# A nanobody against a YgjP-like metallopeptidase domain

The target is a YgjP-like metallopeptidase domain-containing protein from Actinomycetes.

Target sequence: MPALISKWEQKLDLKVPRWSIRRMKTKWGSCNRETRHIWINVELAKKHPDCLEYILVHEMTHYLERNHGERFTTLMDGFMPDWRSRRDQLNDAPLAEEDWEQRRA

Starting nanobody, numbered sequentially rather than by an antibody scheme: QVQLQESGGGLVQAGGSLRLSCAVSGISFKKYSLYWYRQAPGKQRELVAIIYRDGDPYYADSAKGRFTISRDNTKNTVYLQMDNLKPEDTAVYYCNAASRRKIYWGQGTQVTVSS

Structure prediction before any mutation:
């Protein structure tokens, strides 16, 4: 994570002052725009690395635009032109029941 | 007043070529990345190509090998050369200029490719 964050901080000219990894039930990531805290779902470790990169850039883009409207998608198109392909790859393998296997133990 | 004006669209037979132009005024053109998008009837708008400020291009899979994006910073104009056109390329083509703070859209130009 630190190396990946540093890579995209440089590419996007943005700073990520705080980030955390946690297990999340319904989201792959989130961004608190006020504190600039980025949360990453631990289950992304089970996915292709491109999916993790996509989620990181997606949450970092929320520093510039809160909503998933036209400006957000235009920013993403420029930052990571293949972002829709990576999103589709992630959505083909959603948060699965195996993500919750540990809940019984 | 910012204006993006596309031109060069029209009707062409399959296998033919068109050159789209987008003249941009009212902004510092060289500070913006330029985009071509297209939207066919009943479909979502899709990215076709980007030319970044440094002249580095990106092409969507549908455009690779057939389309060429370029920019002329002295004429404040971005171009899309479209070769070997197919009926599925039929769409309204939109020019877009974007920076981290602002985006601007053109009004679009119709490209129709007949079989």
């Amino acid at each position: 994570m630190p190396a990946l964050i540093s890579k995209w901080e440089q590419k996007l000219d943005l700073k990520v002052p705080r980030w955390s990894i946690r297990r999340m039930k319904t989201k792959w990531g989130s961004c608190n725009r006020e504190t600039r805290h980025i949360w990453i779902n631990v289950e992304l470790a089970k996915k292709h690395p491109d999916c993790l990169e996509y989620i990181l850039v997606h949450e970092m883009t929320h520093y510039l635009e809160r909503n998933h409207g036209e400006r957000f998608t235009t920013l993403m198109d420029g930052f990571m032109p293949d972002w829709r392909s990576r999103r589709d790859q992630l959505n083909d393998a959603p948060l699965a029941e195996e993500d919750w296997e540990q809940r019984r133990a | 007043q910012v204006q993006l004006q596309e031109s060069g669209g029209g009707l062409v037979q399959a296998g033919g070529s068109l050159r789209l132009s987008c003249a941009v005024s009212g902004i510092s053109f060289k500070k913006y990345s330029l985009y071509w998008y297209r939207q066919a009837p009943g479909k979502q708008r899709e990215l076709v190509a980007i030319i970044y400020r440094d002249g580095d291009p990106y092409y969507a899979d549908s455009a690779k090998g057939r389309f060429t994006i370029s920019r002329d910073n002295t004429k404040n104009t971005v171009y899309l050369q479209m070769d070997n056109l197919k009926p599925e390329d039929t769409a309204v083509y939109y020019c877009n200029a974007a920076s981290r703070r602002k985006i601007y859209w053109g009004q679009g130009t119709q490209v129709t490719v007949s079989s």

Every structure and effect described here is predicted by computer, not measured.

## The target loops around D13 and P81

The first mutant is I50Y+R100N. In the parent, the best nanobody so far, I50 of CDR2 rests on target P81. R100 of CDR3 forms a salt bridge with target D13 and a hydrogen bond to its backbone, while its own backbone bonds to target R71. Predicted binding moves downward, and the mutant cannot be placed reliably. Asparagine cannot supply the salt bridge, but either mutation could be responsible.

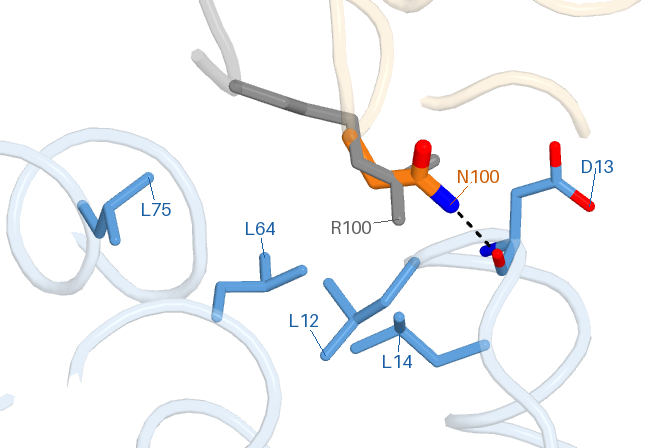
R100N near target L12, D13 and L14, with the old side chain gray, the new one orange and target residues blue. Throughout, dashed lines are the polar contacts of just the one model drawn; the text counts only contacts that most of the models share.

Y52N+R100Y replaces the same arginine along with Y52 of CDR2, which lies against target G78 and hydrogen-bonds to its backbone. The result is much poorer predicted binding, with no dependable pose. Two polar anchors change at once, so their costs cannot be separated here.

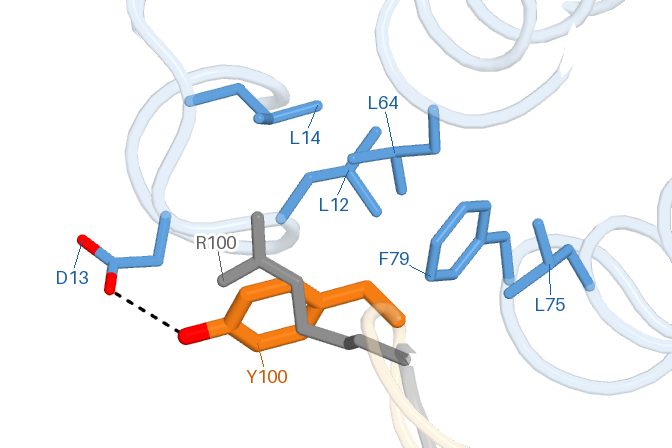
R100Y near target D13, L14 and F79.

Y35L+Y52L exchanges two tyrosines for leucines. Y35 of CDR1 covers target T74, D77 and G78, and Y52 also meets G78. Modelled recognition is poorer than in the parent, and the placement is uncertain. Leucine cannot make the hydrogen bond of Y52, a possible cause that this pair does not isolate.

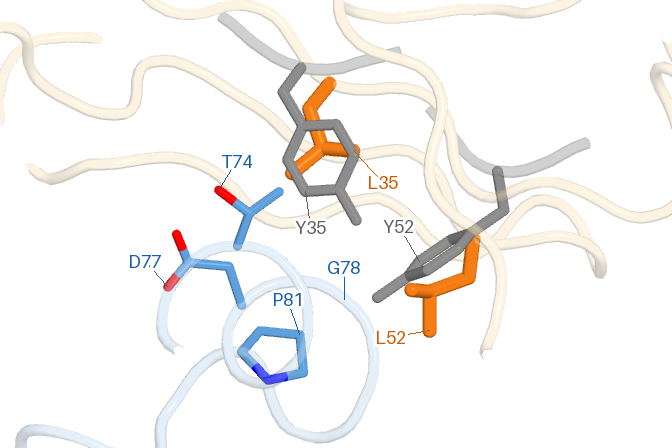
Y35L+Y52L near target T74, D77, G78 and P81.

Y35R+Y58T alters that same CDR1 contact and Y58 of CDR2, which leans on target P81. The pair is predicted to impair binding. No trustworthy pose emerges, so nothing shows whether the new arginine could pair with target D77, or which mutation does the harm.

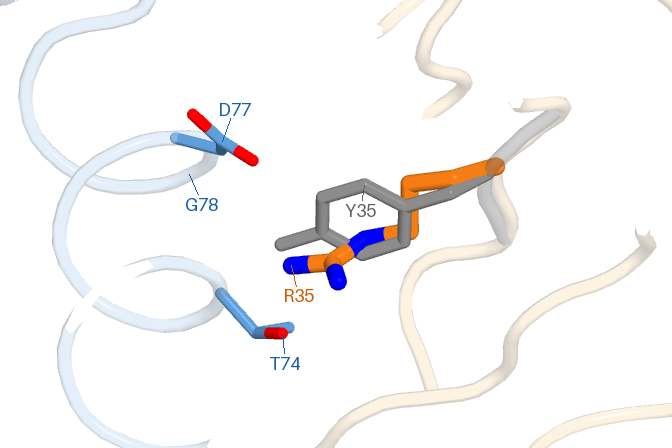
Y35R near target T74, D77 and G78, with the mutant laid onto the parent's pose.

R100Y alone replaces the nanobody's charged partner for target D13. Computed binding falls sharply, and the pose is unresolved. This mutation is therefore damaging even with Y52 intact, probably because a neutral ring cannot pair with aspartate as arginine does.

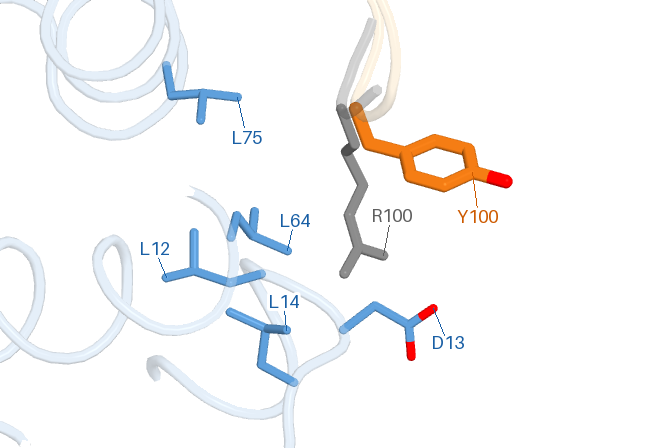
R100Y near target L12, D13 and L14, with the mutant laid onto the parent's pose.

Y58V puts a small branched side chain in place of the ring on target P81. The prediction is poorer binding, without a reliable placement. Proline often stacks against aromatic faces, and valine presumably offers too little reach and no flat surface.

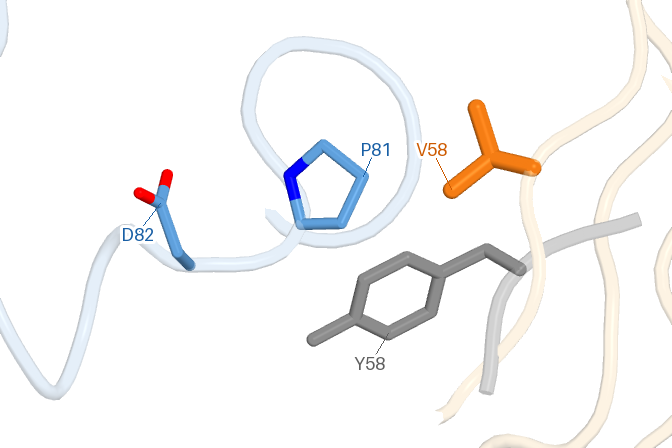
Y58V beside target P81 and D82.

R100F places a purely nonpolar ring where arginine bonds to target D13. Predicted recognition is far poorer than in the parent, again with no settled pose. Phenylalanine fares like tyrosine, which suggests that the missing charge and hydrogen bonding matter more than the type of ring.

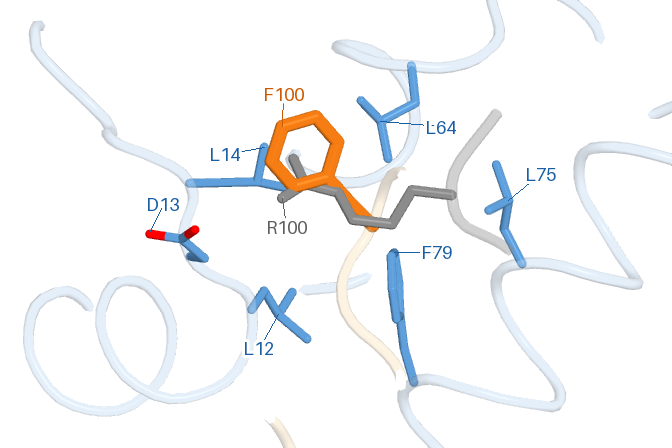
R100F near target D13, L14 and F79.

## The target helix and its margins

Y35F+A98F removes the hydroxyl from the ring over target T74, D77 and G78, and enlarges A98 of CDR3, which only grazes target T74. The pair is predicted to improve binding and becomes the parent.

F98 lies against target T74, L75, G78 and F79, while F35 keeps D77 and G78. Nanobody R100 also gains contact with target F79. In exchange, Y52 no longer presses on target G78, I103 leaves target R71, and W105 loses its hydrogen bond to target E70. Covering a largely nonpolar patch with F98 is a plausible source of the gain, although neither mutation is tested alone.

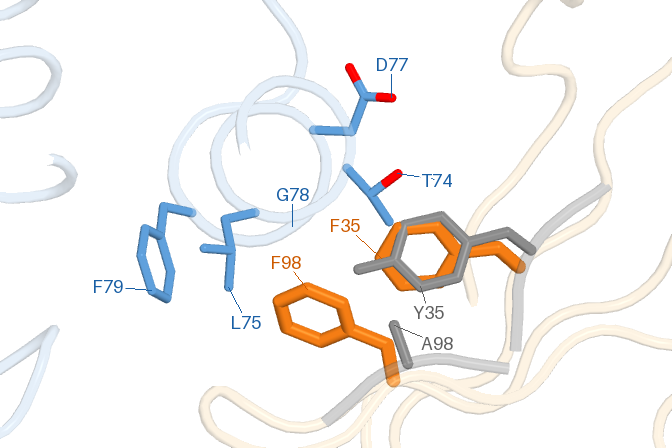
Y35F+A98F against target T74, L75, D77, G78 and F79.

K30S shortens a CDR1 lysine that has no lasting contact with the target. Predicted binding shows no clear movement, and the parent stays. Serine is equally detached, as expected for a position outside the interface. The backbone hydrogen bond from nanobody R100 to target R71 disappears without evident cost.

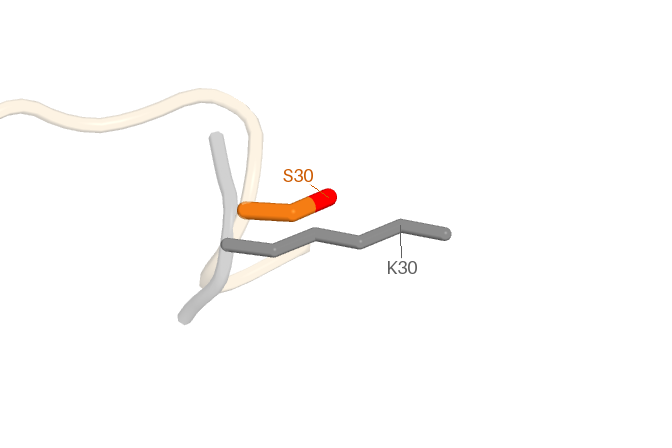
K30S, with no target residue close enough to be drawn.

Y58D substitutes a short acid for the ring on target P81. The outcome is far poorer computed binding and no credible pose. Aspartate gives up the stacking surface and may also be repelled by target D82.

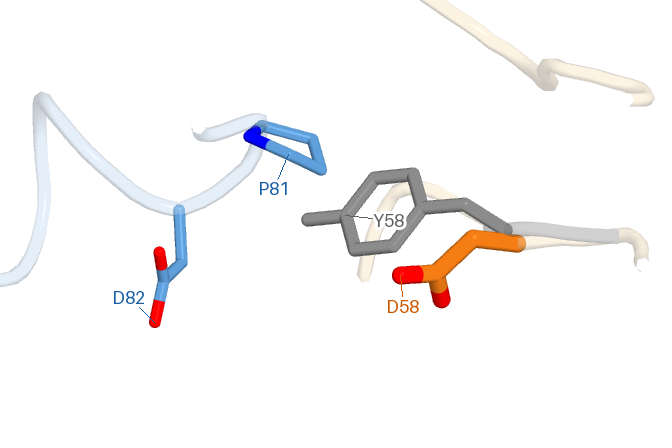
Y58D near target P81 and D82, with the mutant laid onto the parent's pose.

F98Y adds a hydroxyl to the ring that touches target T74, L75, G78 and F79. Modelled recognition is much poorer than in the parent, and the complex cannot be placed with confidence. The hydroxyl may be forced into nonpolar surroundings, with too little room or no hydrogen-bond partner.

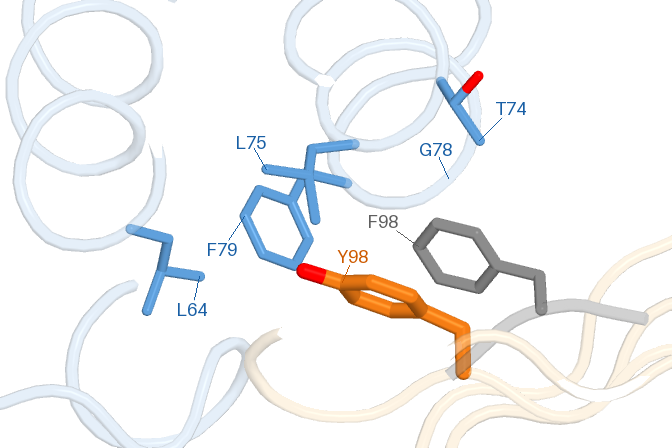
F98Y near target T74, L75, G78 and F79.

I103L moves the branch point of a CDR3 side chain resting on target T74 and L75. It is predicted to impair binding severely.

Leucine keeps both contacts and adds target R71, and nanobody R45 gains a hydrogen bond to target T74. However, F98 loses contact with target T74, and the hydrogen bonds from Y52 to target G78 and from R100 to target R71 are lost. The different shape seems to unsettle the surrounding fit, though these changes do not fully explain so large a drop.

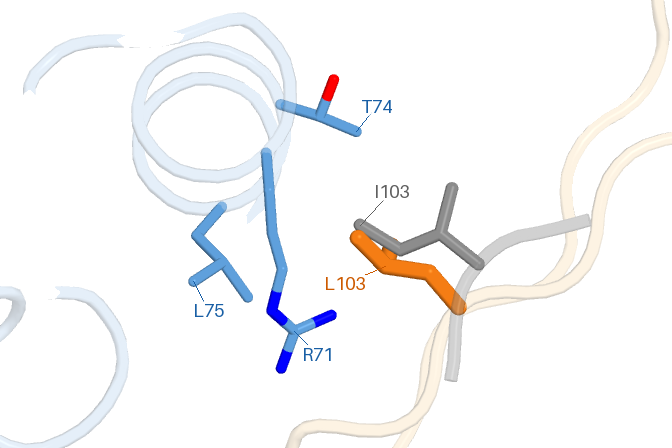
I103L against target R71, T74 and L75.

F98W enlarges the ring over target T74, L75, G78 and F79. Predicted binding moves upward, and this mutant becomes the parent. Tryptophan retains those contacts and adds a hydrogen bond to the backbone of target T74. Its indole NH appears to find a partner that a tyrosine hydroxyl, at the tip of the ring, may be unable to reach.

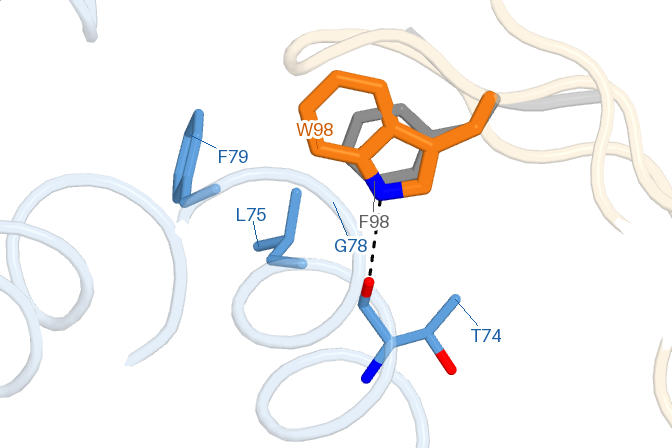
F98W against target T74, L75, G78 and F79.

W98F+R101S reverses that mutation, replacing the ring bonded to target T74, and shortens R101 of CDR3, which just brushes target R71. The prediction is poorer binding. F98 covers the same patch without the hydrogen bond, and S101 remains marginal. The preceding comparison suggests that losing tryptophan accounts for the decline, though a contribution from serine cannot be excluded.

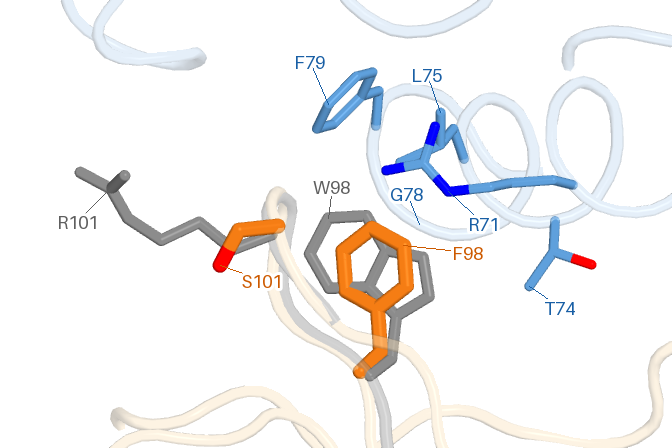
W98F+R101S near target R71, T74, L75, G78 and F79.

F35L removes the CDR1 ring that touches target D77 and G78. Predicted recognition improves over the parent, and the mutation is carried forward. Leucine makes no persistent target contact, so the contacts do not explain the gain. A smaller neighbour may let W98 settle more comfortably. Leucine here was also part of the poorer Y35L+Y52L mutant, but that design lacked both Y52 and W98.

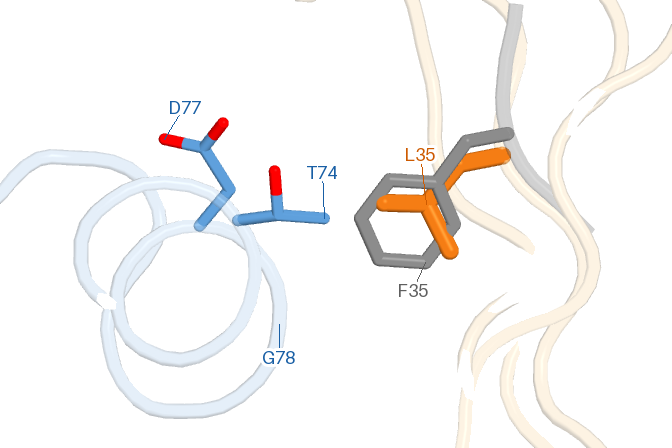
F35L near target T74, D77 and G78.

## The flanks at target P81 and R71

Y58F takes the hydroxyl off the ring on target P81. It is predicted to make little difference to binding, and the parent keeps tyrosine. Phenylalanine preserves the proline contact, and framework L47 comes against target D77. The hydroxyl appears dispensable.

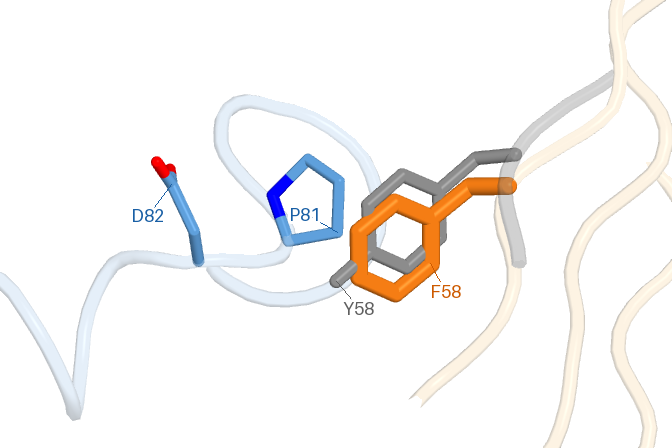
Y58F beside target P81 and D82.

Y58L offers target P81 an aliphatic side chain instead of the tyrosine ring. Computed binding drops steeply.

The nanobody shifts, with L58 touching target M80, P81 and D82. Y52 reaches target W8 and K11 and moves its hydrogen bond from the backbone of target G78 to that of F79. Framework Y37 loses its hydrogen bond to target D77, and framework R45 its salt bridge to target E70. A flat ring at position 58 may hold the orientation that these bonds need, and the new contacts evidently do not compensate.

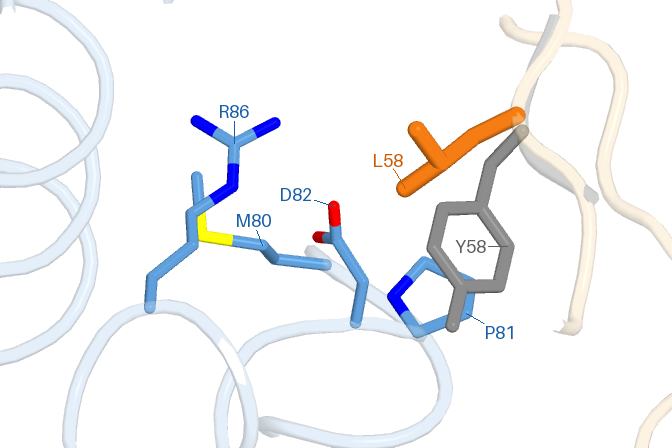
Y58L near target M80, P81, D82 and R86, with the parent laid onto the new pose.

Y58H sets a smaller, more polar ring in place of the tyrosine on target P81. Predicted binding is essentially unaffected, and the parent is retained. Histidine keeps the proline contact. Together with the valine, aspartate and leucine results, this points to aromatic shape as more important than hydrophobicity alone.

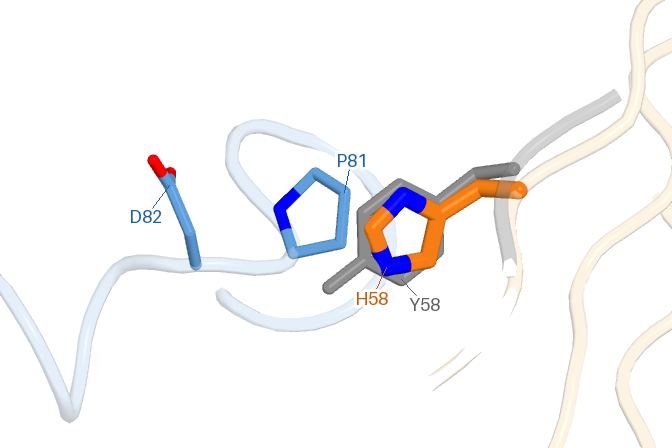
Y58H beside target P81 and D82.

R101W places a bulky ring at the CDR3 position that scarcely meets target R71. Modelled recognition is about equal to that of the parent, so the mutation is not kept. Tryptophan reaches target L64, and its backbone hydrogen-bonds to target R71. These peripheral contacts apparently add little net benefit.

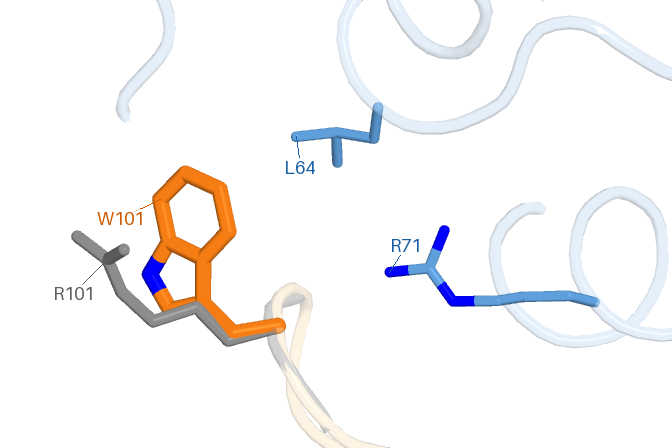
R101W near target L64 and R71.

## The interface as a whole

The best design overall carries Y35L+A98W relative to the start. It is predicted to bind far better than the starting nanobody, and its interface is modelled with confidence.

Final nanobody: QVQLQESGGGLVQAGGSLRLSCAVSGISFKKYSLLWYRQAPGKQRELVAIIYRDGDPYYADSAKGRFTISRDNTKNTVYLQMDNLKPEDTAVYYCNAWSRRKIYWGQGTQVTVSS

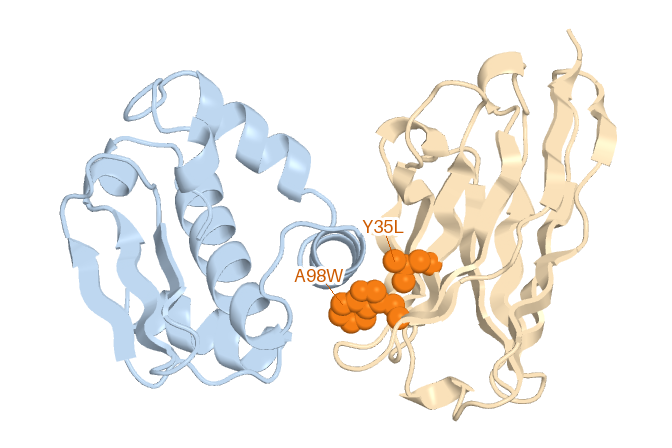
The final complex, with the target pale blue, the nanobody pale orange and the side chains that differ from the start as orange spheres.

The predictions favor a nanobody centred on the target helix from E70 to F79. Position 98 does best with tryptophan, which covers target T74, L75, G78 and F79 and hydrogen-bonds to the T74 backbone. Alongside it, the models prefer isoleucine at 103 and leucine at 35, although the latter makes no steady target contact.

On the flanks, they favor arginine at 100 to pair with target D13, and an aromatic ring at 58 against target P81, whether tyrosine, phenylalanine or histidine. Other nanobody contacts persist without being tested singly: Y37 with target D77, R45 with target E70, I50 with target P81, and Y52 with the backbone of target G78. Positions 30 and 101 appear tolerant of change.

The choices predicted to weaken binding are neutral rings at 100, aliphatic or acidic side chains at 58, tyrosine at 98 and leucine at 103.